# Designing a nanobody against Vibrio PTS sugar transporter subunit IIB

The target is PTS sugar transporter subunit IIB from Vibrio.

Target sequence: MQHFINYDLTDEIAGRSVVAVMCSGGFTSSMMAQRMQKHVDKLGLPIYVMYASIQALETEDFMSHYGRKIRVVFVSPQVQHYFEYAKKAVADYPMELLKIEFRDFGTMNYEKLVDQAQQVMASQSVELEMVCKSP

Starting nanobody: EVQLVESGGGLVQPGGSLRLSCAASGFISSSATRAWFRQAPGKEREFVAESYADGSTFYGASVVGRFTMSRDDSKNTVYLQMNSLRAEDTAVYYCAAMEMNGGFGDTQYWGQGTLVTVSS

Here is the predicted structure of the unmutated complex.
């Protein structure tokens, strides 16, 4: 069967930062990711938008390949009962988990999600720079 | 080979009701996500409703409160009950199904569509 994500996305990612939309399997989440990708490309942002199952965060194979590449995870409404559990599972990883608001998901507000991702990633870069400059 | 076939489209007056059906031929897991989309002329495909394996359903903002999706896994069929129809609901309605594999990617199936026209 054809998958949205294959075993090695290195060529597709091409060194870009990764933002993920995660769900339990849904058309809305897949379309959100696709529209976010088109939007970041239009803006010239070096971001790859991944679509995956929230359960991938508990999979050693996925995490070994992508766990340190992912900067932001958007959690779709249908899996938000897993939010705190997923947060614990990735506590040692650099990614930030954000809930997608119910209205933003229903209107497919991909522009807002891209804005949120940029804000989070900007904050991560500031925190990294401060650590590197610590006396 | 999985095929999805919509039925129940037609002409209906504003304020009226219509019920769409989507039967699957071939095997689709009961855990598959089932969905309805629509596309009006000159517009992008719009999300209408999505039903997950756990029985929960999610609706697009433009139809919530007016449309109800249901599924009958024993008949491999999903339904869309459309009430309080408006002219802006005129579109080709597509049903779809998705199976996720191993936490990565998916397999998607799409129907050919059924036309709903809401007009006086």
């Amino acid at each position: 069967m054809q998958h949205f994500i294959n075993y090695d996305l290195t060529d597709e990612i091409a060194g870009r930062s990764v933002v993920a939309v995660m769900c339990s399997g849904g058309f809305t989440s897949s379309m959100m990711a696709q529209r976010m990708q088109k939007h970041v490309d239009k803006l010239g942002l070096p971001i790859y938008v991944m679509y995956a199952s929230i359960q991938a965060l508990e999979t050693e194979d996925f995490m070994s390949h992508y766990g340190r590449k992912i900067r932001v995870v958007f959690v779709s409404p249908q899996v938000q009962h897993y939010f705190e559990y997923a947060k614990k599972a990735v506590a040692d990883y650099p990614m930030e988990l954000l809930k997608i608001e119910f209205r933003d998901f229903g209107t497919m507000n991909y522009e807002k999600l891209v804005d949120q991702a940029q804000q989070v990633m900007a904050s991560q870069s500031v925190e990294l720079e401060m650590v590197c400059k610590s006396p | 080979e999985v095929q999805l076939v919509e039925s129940g489209g037609g002409l209906v007056q504003p304020g009226g009701s219509l019920r769409l059906s989507c039967a699957a031929s071939g095997f689709i897991s009961s855990s598959a996500t089932r969905a309805w989309f629509r596309q009006a002329p000159g517009k992008e495909r719009e999300f209408v409703a999505e039903s997950y394996a756990d029985g929960s359903t999610f609706y697009g903002a433009s139809v919530v409160g007016r449309f109800t999706m249901s599924r009958d896994d024993s008949k491999n069929t999903v339904y869309l009950q459309m009430n309080s129809l408006r002219a802006e609901d005129t579109a080709v309605y597509y049903c779809a199904a998705m199976e996720m594999n191993g936490g990565f990617g998916d397999t998607q199936y799409w129907g050919q569509g059924t036309l709903v026209t809401v007009s006086s």

All structures and outcomes here are computed predictions, and real binding may differ.

## 1. Position 50

With E to L at nanobody position 50 (numbered sequentially), is the design predicted to bind more strongly or more weakly than the start? Much more weakly.

E50, in CDR2, lies against target G26 and F27 and hydrogen-bonds to target T28 and the backbones of F27 and T28. Leucine cannot form those bonds, which likely explains why no reliable binding arrangement emerges.

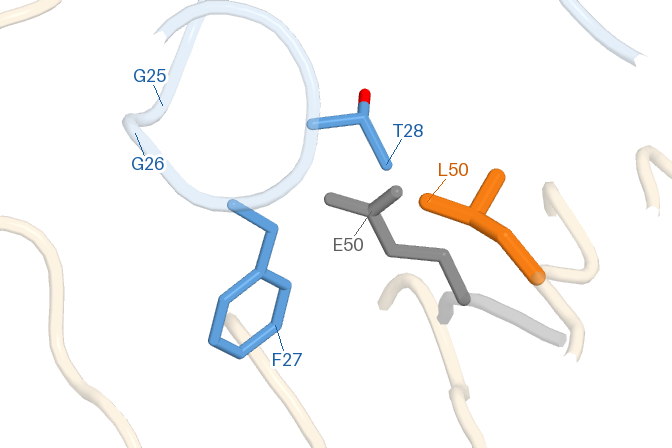
E to L at position 50 (old side chain gray, new orange) beside target G25, G26, F27 and T28 (blue). Dashes in these pictures mark polar contacts in a single prediction; some don't hold up in repeat predictions, and the text doesn't count them.

## 2. Positions 52 and 59

Would Y to E at position 52 and Y to N at 59 make the binder better? Probably not; predicted binding is worse.

In CDR2, Y52 rests against target Q78, while Y59 has no lasting contact. The new complex is uncertain. Losing the ring at 52 may matter, but either replacement could be responsible.

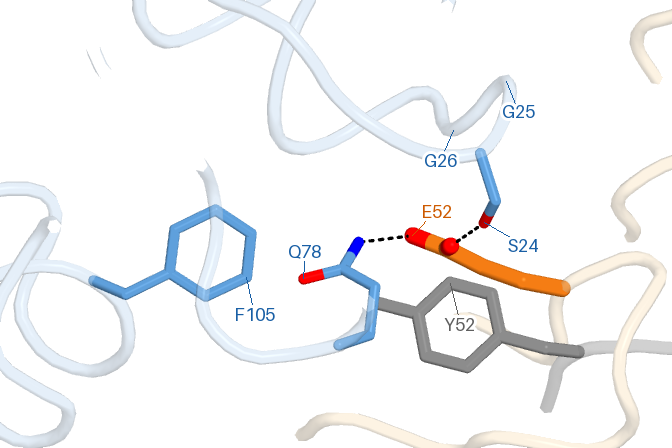
Y to E at position 52, near target G26, Q78 and F105.

## 3. Positions 52 and 101

Up, down or flat: where does predicted binding go with Y to N at position 52 and N to A at 101? Down.

N101, in CDR3, only grazes target H3, so the ring that met target Q78 seems the likelier loss. The modelled placement is too uncertain to confirm this.

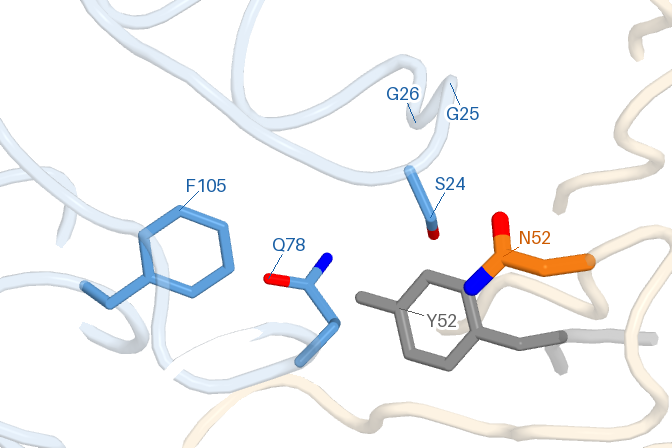
Y to N at position 52, near target G26, Q78 and F105.

## 4. Positions 50, 58 and 107

Do E to I at position 50, F to A at 58 and T to A at 107 raise, lower or preserve predicted binding? They lower it sharply.

No dependable complex results. Isoleucine lacks E50's hydrogen-bonding group, and alanine is probably too small to replace F58, in CDR2, against target F102, F105 and G106. T107, in CDR3, has no regular contact to lose.

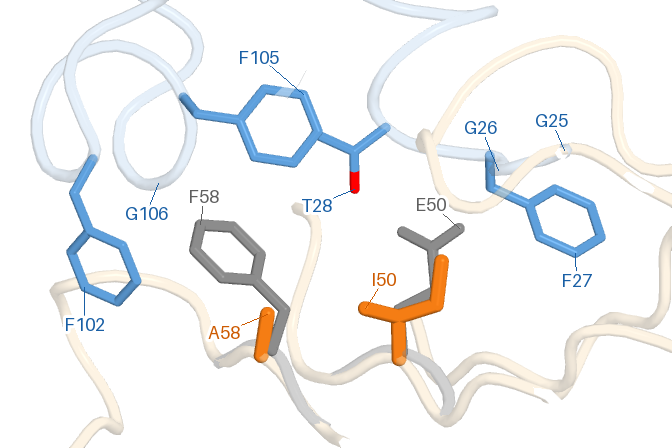
E to I at position 50 and F to A at 58, overlaid on the earlier complex near target F27, T28, F102 and F105.

## 5. Positions 103 and 108

Would G to V at position 103 and Q to R at 108 hurt the binder's grip? No, they are predicted to improve it.

Both sit in CDR3. V103 keeps glycine's backbone hydrogen bond with target S53 and adds hydrophobic contact with target A56 and F62. R108 still touches target F27 and gains a hydrogen bond to S30. Elsewhere, binder F104 reaches target Y66, while binder R45 loses its bond to target R35. Either replacement may supply the gain, and both enter the running best.

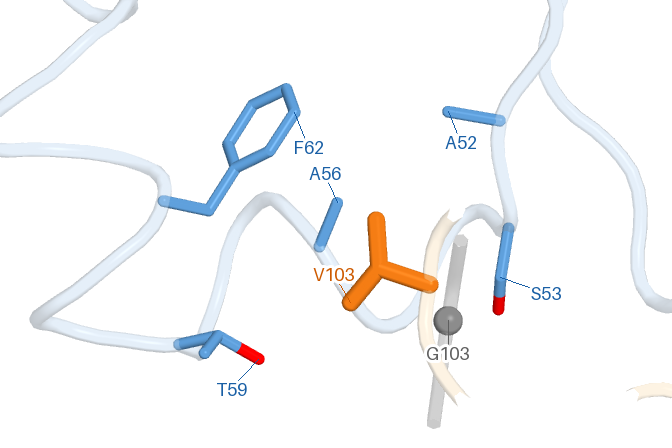
G to V at position 103, near target S53, A56 and F62.

## 6. Positions 50 and 54

With E to M at position 50 and D to T at 54, should we expect a stronger binder than the running best, or a weaker one? A far weaker one.

The nanobody cannot be placed reliably. D54, in CDR2, only brushes target Q78, so suspicion falls on methionine, which cannot reproduce glutamate's bonds to target F27 and T28.

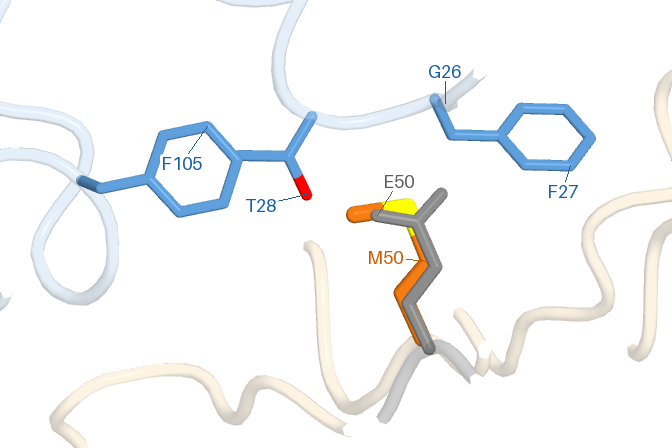
E to M at position 50, near target G26, F27 and T28.

## 7. Positions 50, 58 and 103

Would E to F at position 50, F to L at 58 and V to F at 103 improve the binder? Probably not; the prediction is much worse.

The design gives up E50's polar group and the ring facing target F102 and F105, and adds bulk by target A56 and F62. Its contacts are uncertain, but every design lacking E50 has fared this badly.

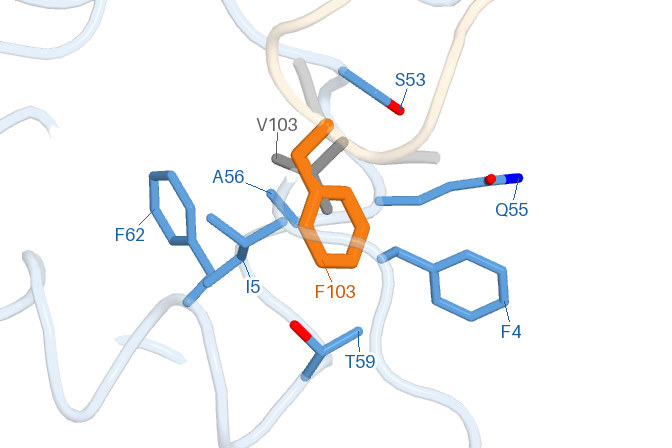
V to F at position 103, near target S53, A56 and F62.

## 8. Position 33

Is predicted binding up, down or flat with T to S at position 33? Up.

T33, in CDR1, hydrogen-bonds to the backbone of target G25, whereas serine only skims that stretch. However, binder F47 now meets target T28, and binder Y52 touches target G26 and hydrogen-bonds to T28. Removing a methyl group may let these neighbours settle closer. S33 joins the running best.

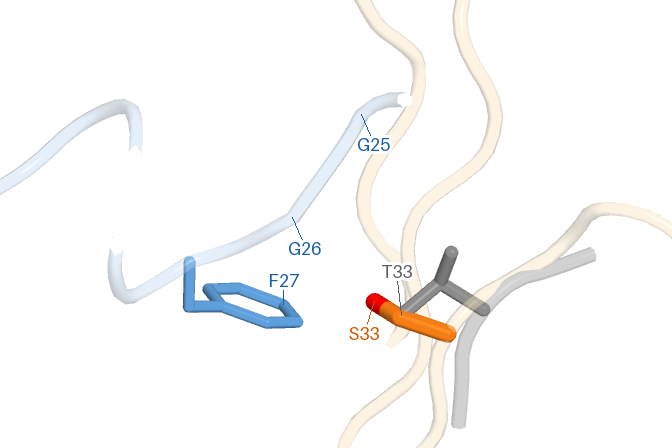
T to S at position 33, beside target G25, G26 and F27.

## 9. Positions 101 and 103

Do N to L at position 101 and V to F at 103 raise, lower or preserve modelled binding? They lower it.

L101 gains contact with target H3. F103 keeps the backbone bond to target S53 and reaches target F4 and Q55, but leaves F62. Binder Y52 also loses its hydrogen bonds to target S29. These losses may outweigh the added contacts.

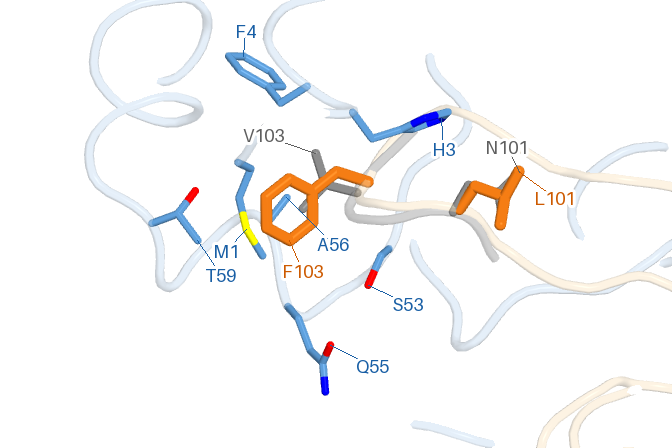
N to L at position 101 and V to F at 103, near target H3, F4, Q55 and A56.

## 10. Position 106

Would D to E at position 106 loosen the binder's grip? No, predicted binding holds about steady.

The longer CDR3 side chain turns a glancing touch on target Y51 into fuller contact, without evident benefit. The running best keeps D106.

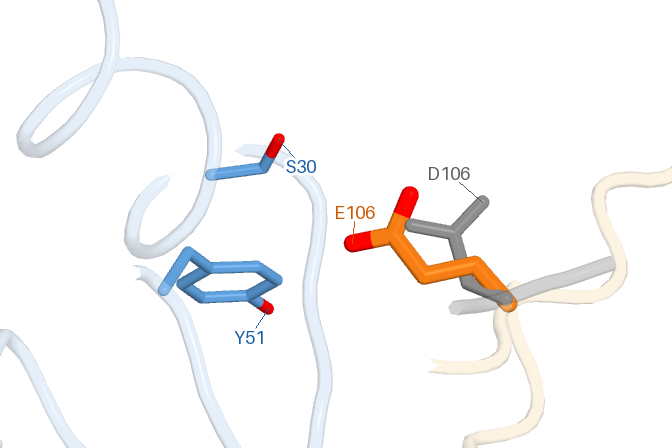
D to E at position 106, near target S30 and Y51.

## 11. Positions 56, 104 and 108

Is predicted binding stronger or weaker with S to V at position 56, F to L at 104 and R to G at 108? Much weaker.

F104, in CDR3, covers a hydrophobic patch of target I5, L9, M50, A52, F62 and Y66; leucine reaches only L9, M50 and F62. G108 loses the bond to target S30 and most contact with F27. Both losses plausibly count, although V56, in CDR2, fits closer against target Q78.

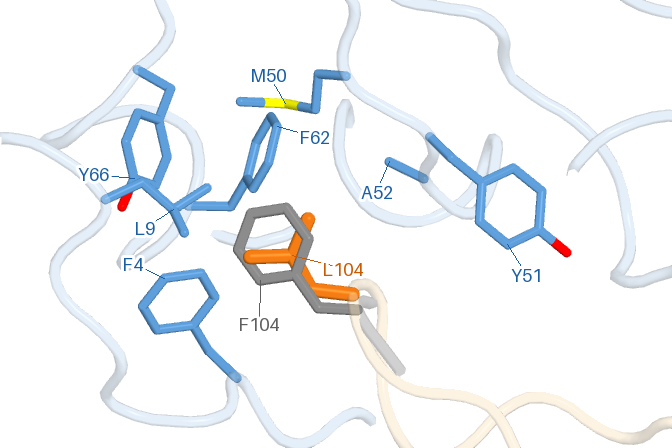
F to L at position 104, near target L9, M50, F62 and Y66.

## 12. Position 32

Would A to S at position 32 make the binder better? Probably not; the prediction is about the same.

Neither side chain at this CDR1 position holds a contact with the target, so the added hydroxyl seems to have little to do. A32 stays.

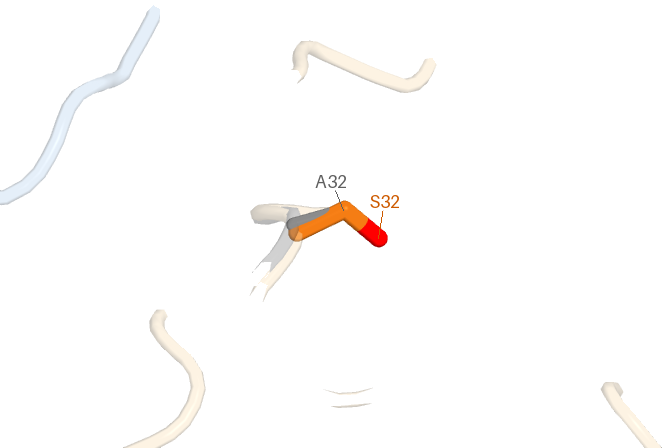
A to S at position 32, with no target residue close enough to show.

## 13. Positions 33, 104 and 106

Up, down or flat: how does computed binding respond to S to T at position 33, F to V at 104 and D to E at 106? Down.

T33 regains its bond to target G25, but binder Y52 loses its bonds to target T28 and S29. V104 touches only target Y7 and F62. E106, about neutral alone, here meets target Y51 and hydrogen-bonds to S30. Reversing design 8 and shrinking F104 are the likely costs.

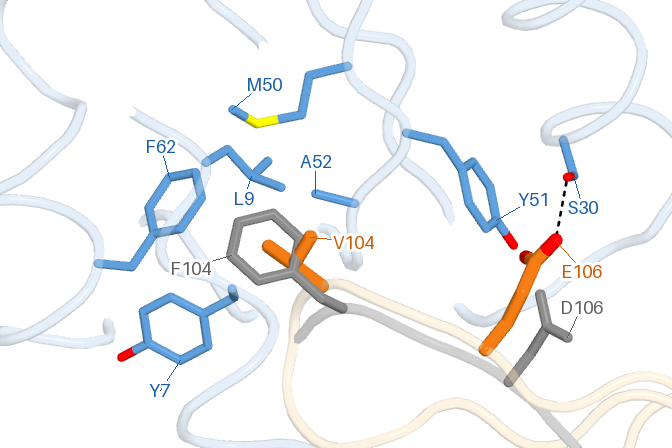
F to V at position 104 and D to E at 106, near target Y7, S30, Y51 and F62.

## 14. Positions 52, 99 and 105

Do Y to F at position 52, E to R at 99 and G to A at 105 raise, lower or preserve predicted binding? They raise it.

F52 gives up tyrosine's hydrogen bonds to target T28 and S29 and its contact with F105, but keeps G26 and Q78 and adds C23. This suggests the ring matters more than the hydroxyl. In CDR3, A105's new methyl meets target Y51, while position 99 still has no lasting contact. Binder S33 gains bonds to the backbones of target G25 and F27. No replacement can be credited alone, and all three enter the running best.

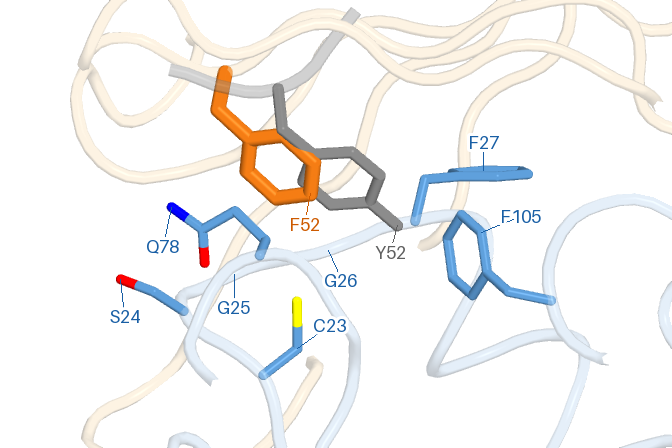
Y to F at position 52, near target C23, G26 and Q78.

## 15. Positions 106 and 108

Would D to R at position 106 and R to Y at 108 hurt the binder's grip? Yes, they are predicted to weaken it greatly.

R106 gains contact with target Y51. Y108 stays against target F27 but loses arginine's hydrogen bonds to the side chain and backbone of target S30. Binder S33 also loses its bonds to target G25 and F27. These missing polar links may explain the drop.

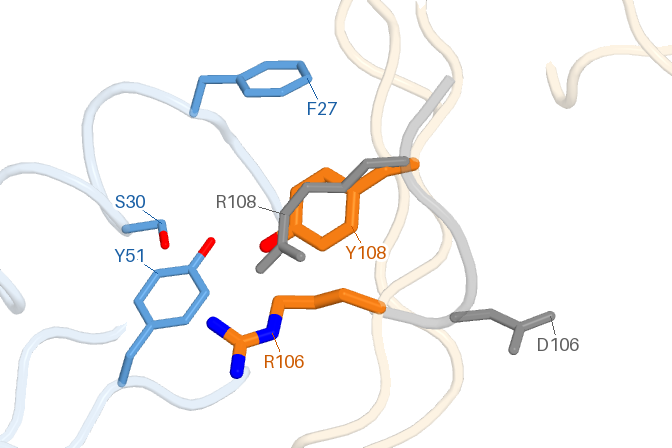
D to R at position 106 and R to Y at 108, near target F27, S30 and Y51, with the old binder overlaid on the new complex.

## 16. Positions 58, 106 and 108

Should we expect stronger or weaker binding from F to Q at position 58, D to W at 106 and R to H at 108? Far weaker.

Q58 keeps target F105 but loses P77, Q78 and F102. W106 lies against target S30 and Y51, possibly displacing binder A105 from Y51. H108 touches target F27 and M31 and still bonds to S30's side chain, though not its backbone. Any of these changes could contribute.

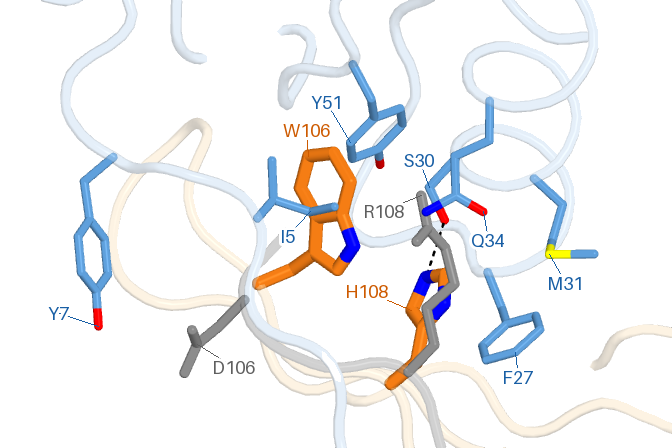
D to W at position 106 and R to H at 108, near target F27, S30, M31 and Y51.

## What the predictions favor

Design 14 is the best overall, with far better predicted binding than the start. It carries S33, F52, R99, V103, A105 and R108.

Final sequence: EVQLVESGGGLVQPGGSLRLSCAASGFISSSASRAWFRQAPGKEREFVAESFADGSTFYGASVVGRFTMSRDDSKNTVYLQMNSLRAEDTAVYYCAAMRMNGVFADTRYWGQGTLVTVSS

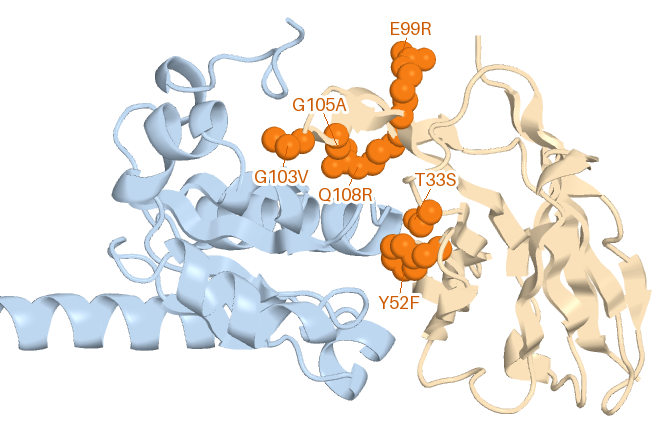
The final complex, with the target pale blue, the binder pale orange and side chains changed from the start as orange spheres.

The predictions favor a polar anchor amid hydrophobic contacts. Binder E50 hydrogen-bonds to target F27 and T28, with a small serine nearby at 33. Binder A35, F37, A96, M98 and W110 surround target F27, though none is varied here.

Mostly on the evidence of combined replacements, they also favor aromatic rings at binder positions 52 and 58 near target Q78, a compact valine at 103, a phenylalanine at 104 spanning the patch around target F62, and an arginine at 108 reaching target S30. They argue against hydrophobic replacements at 50, smaller polar residues at 52, smaller side chains at 58 or 104, phenylalanine at 103, and giving up R108.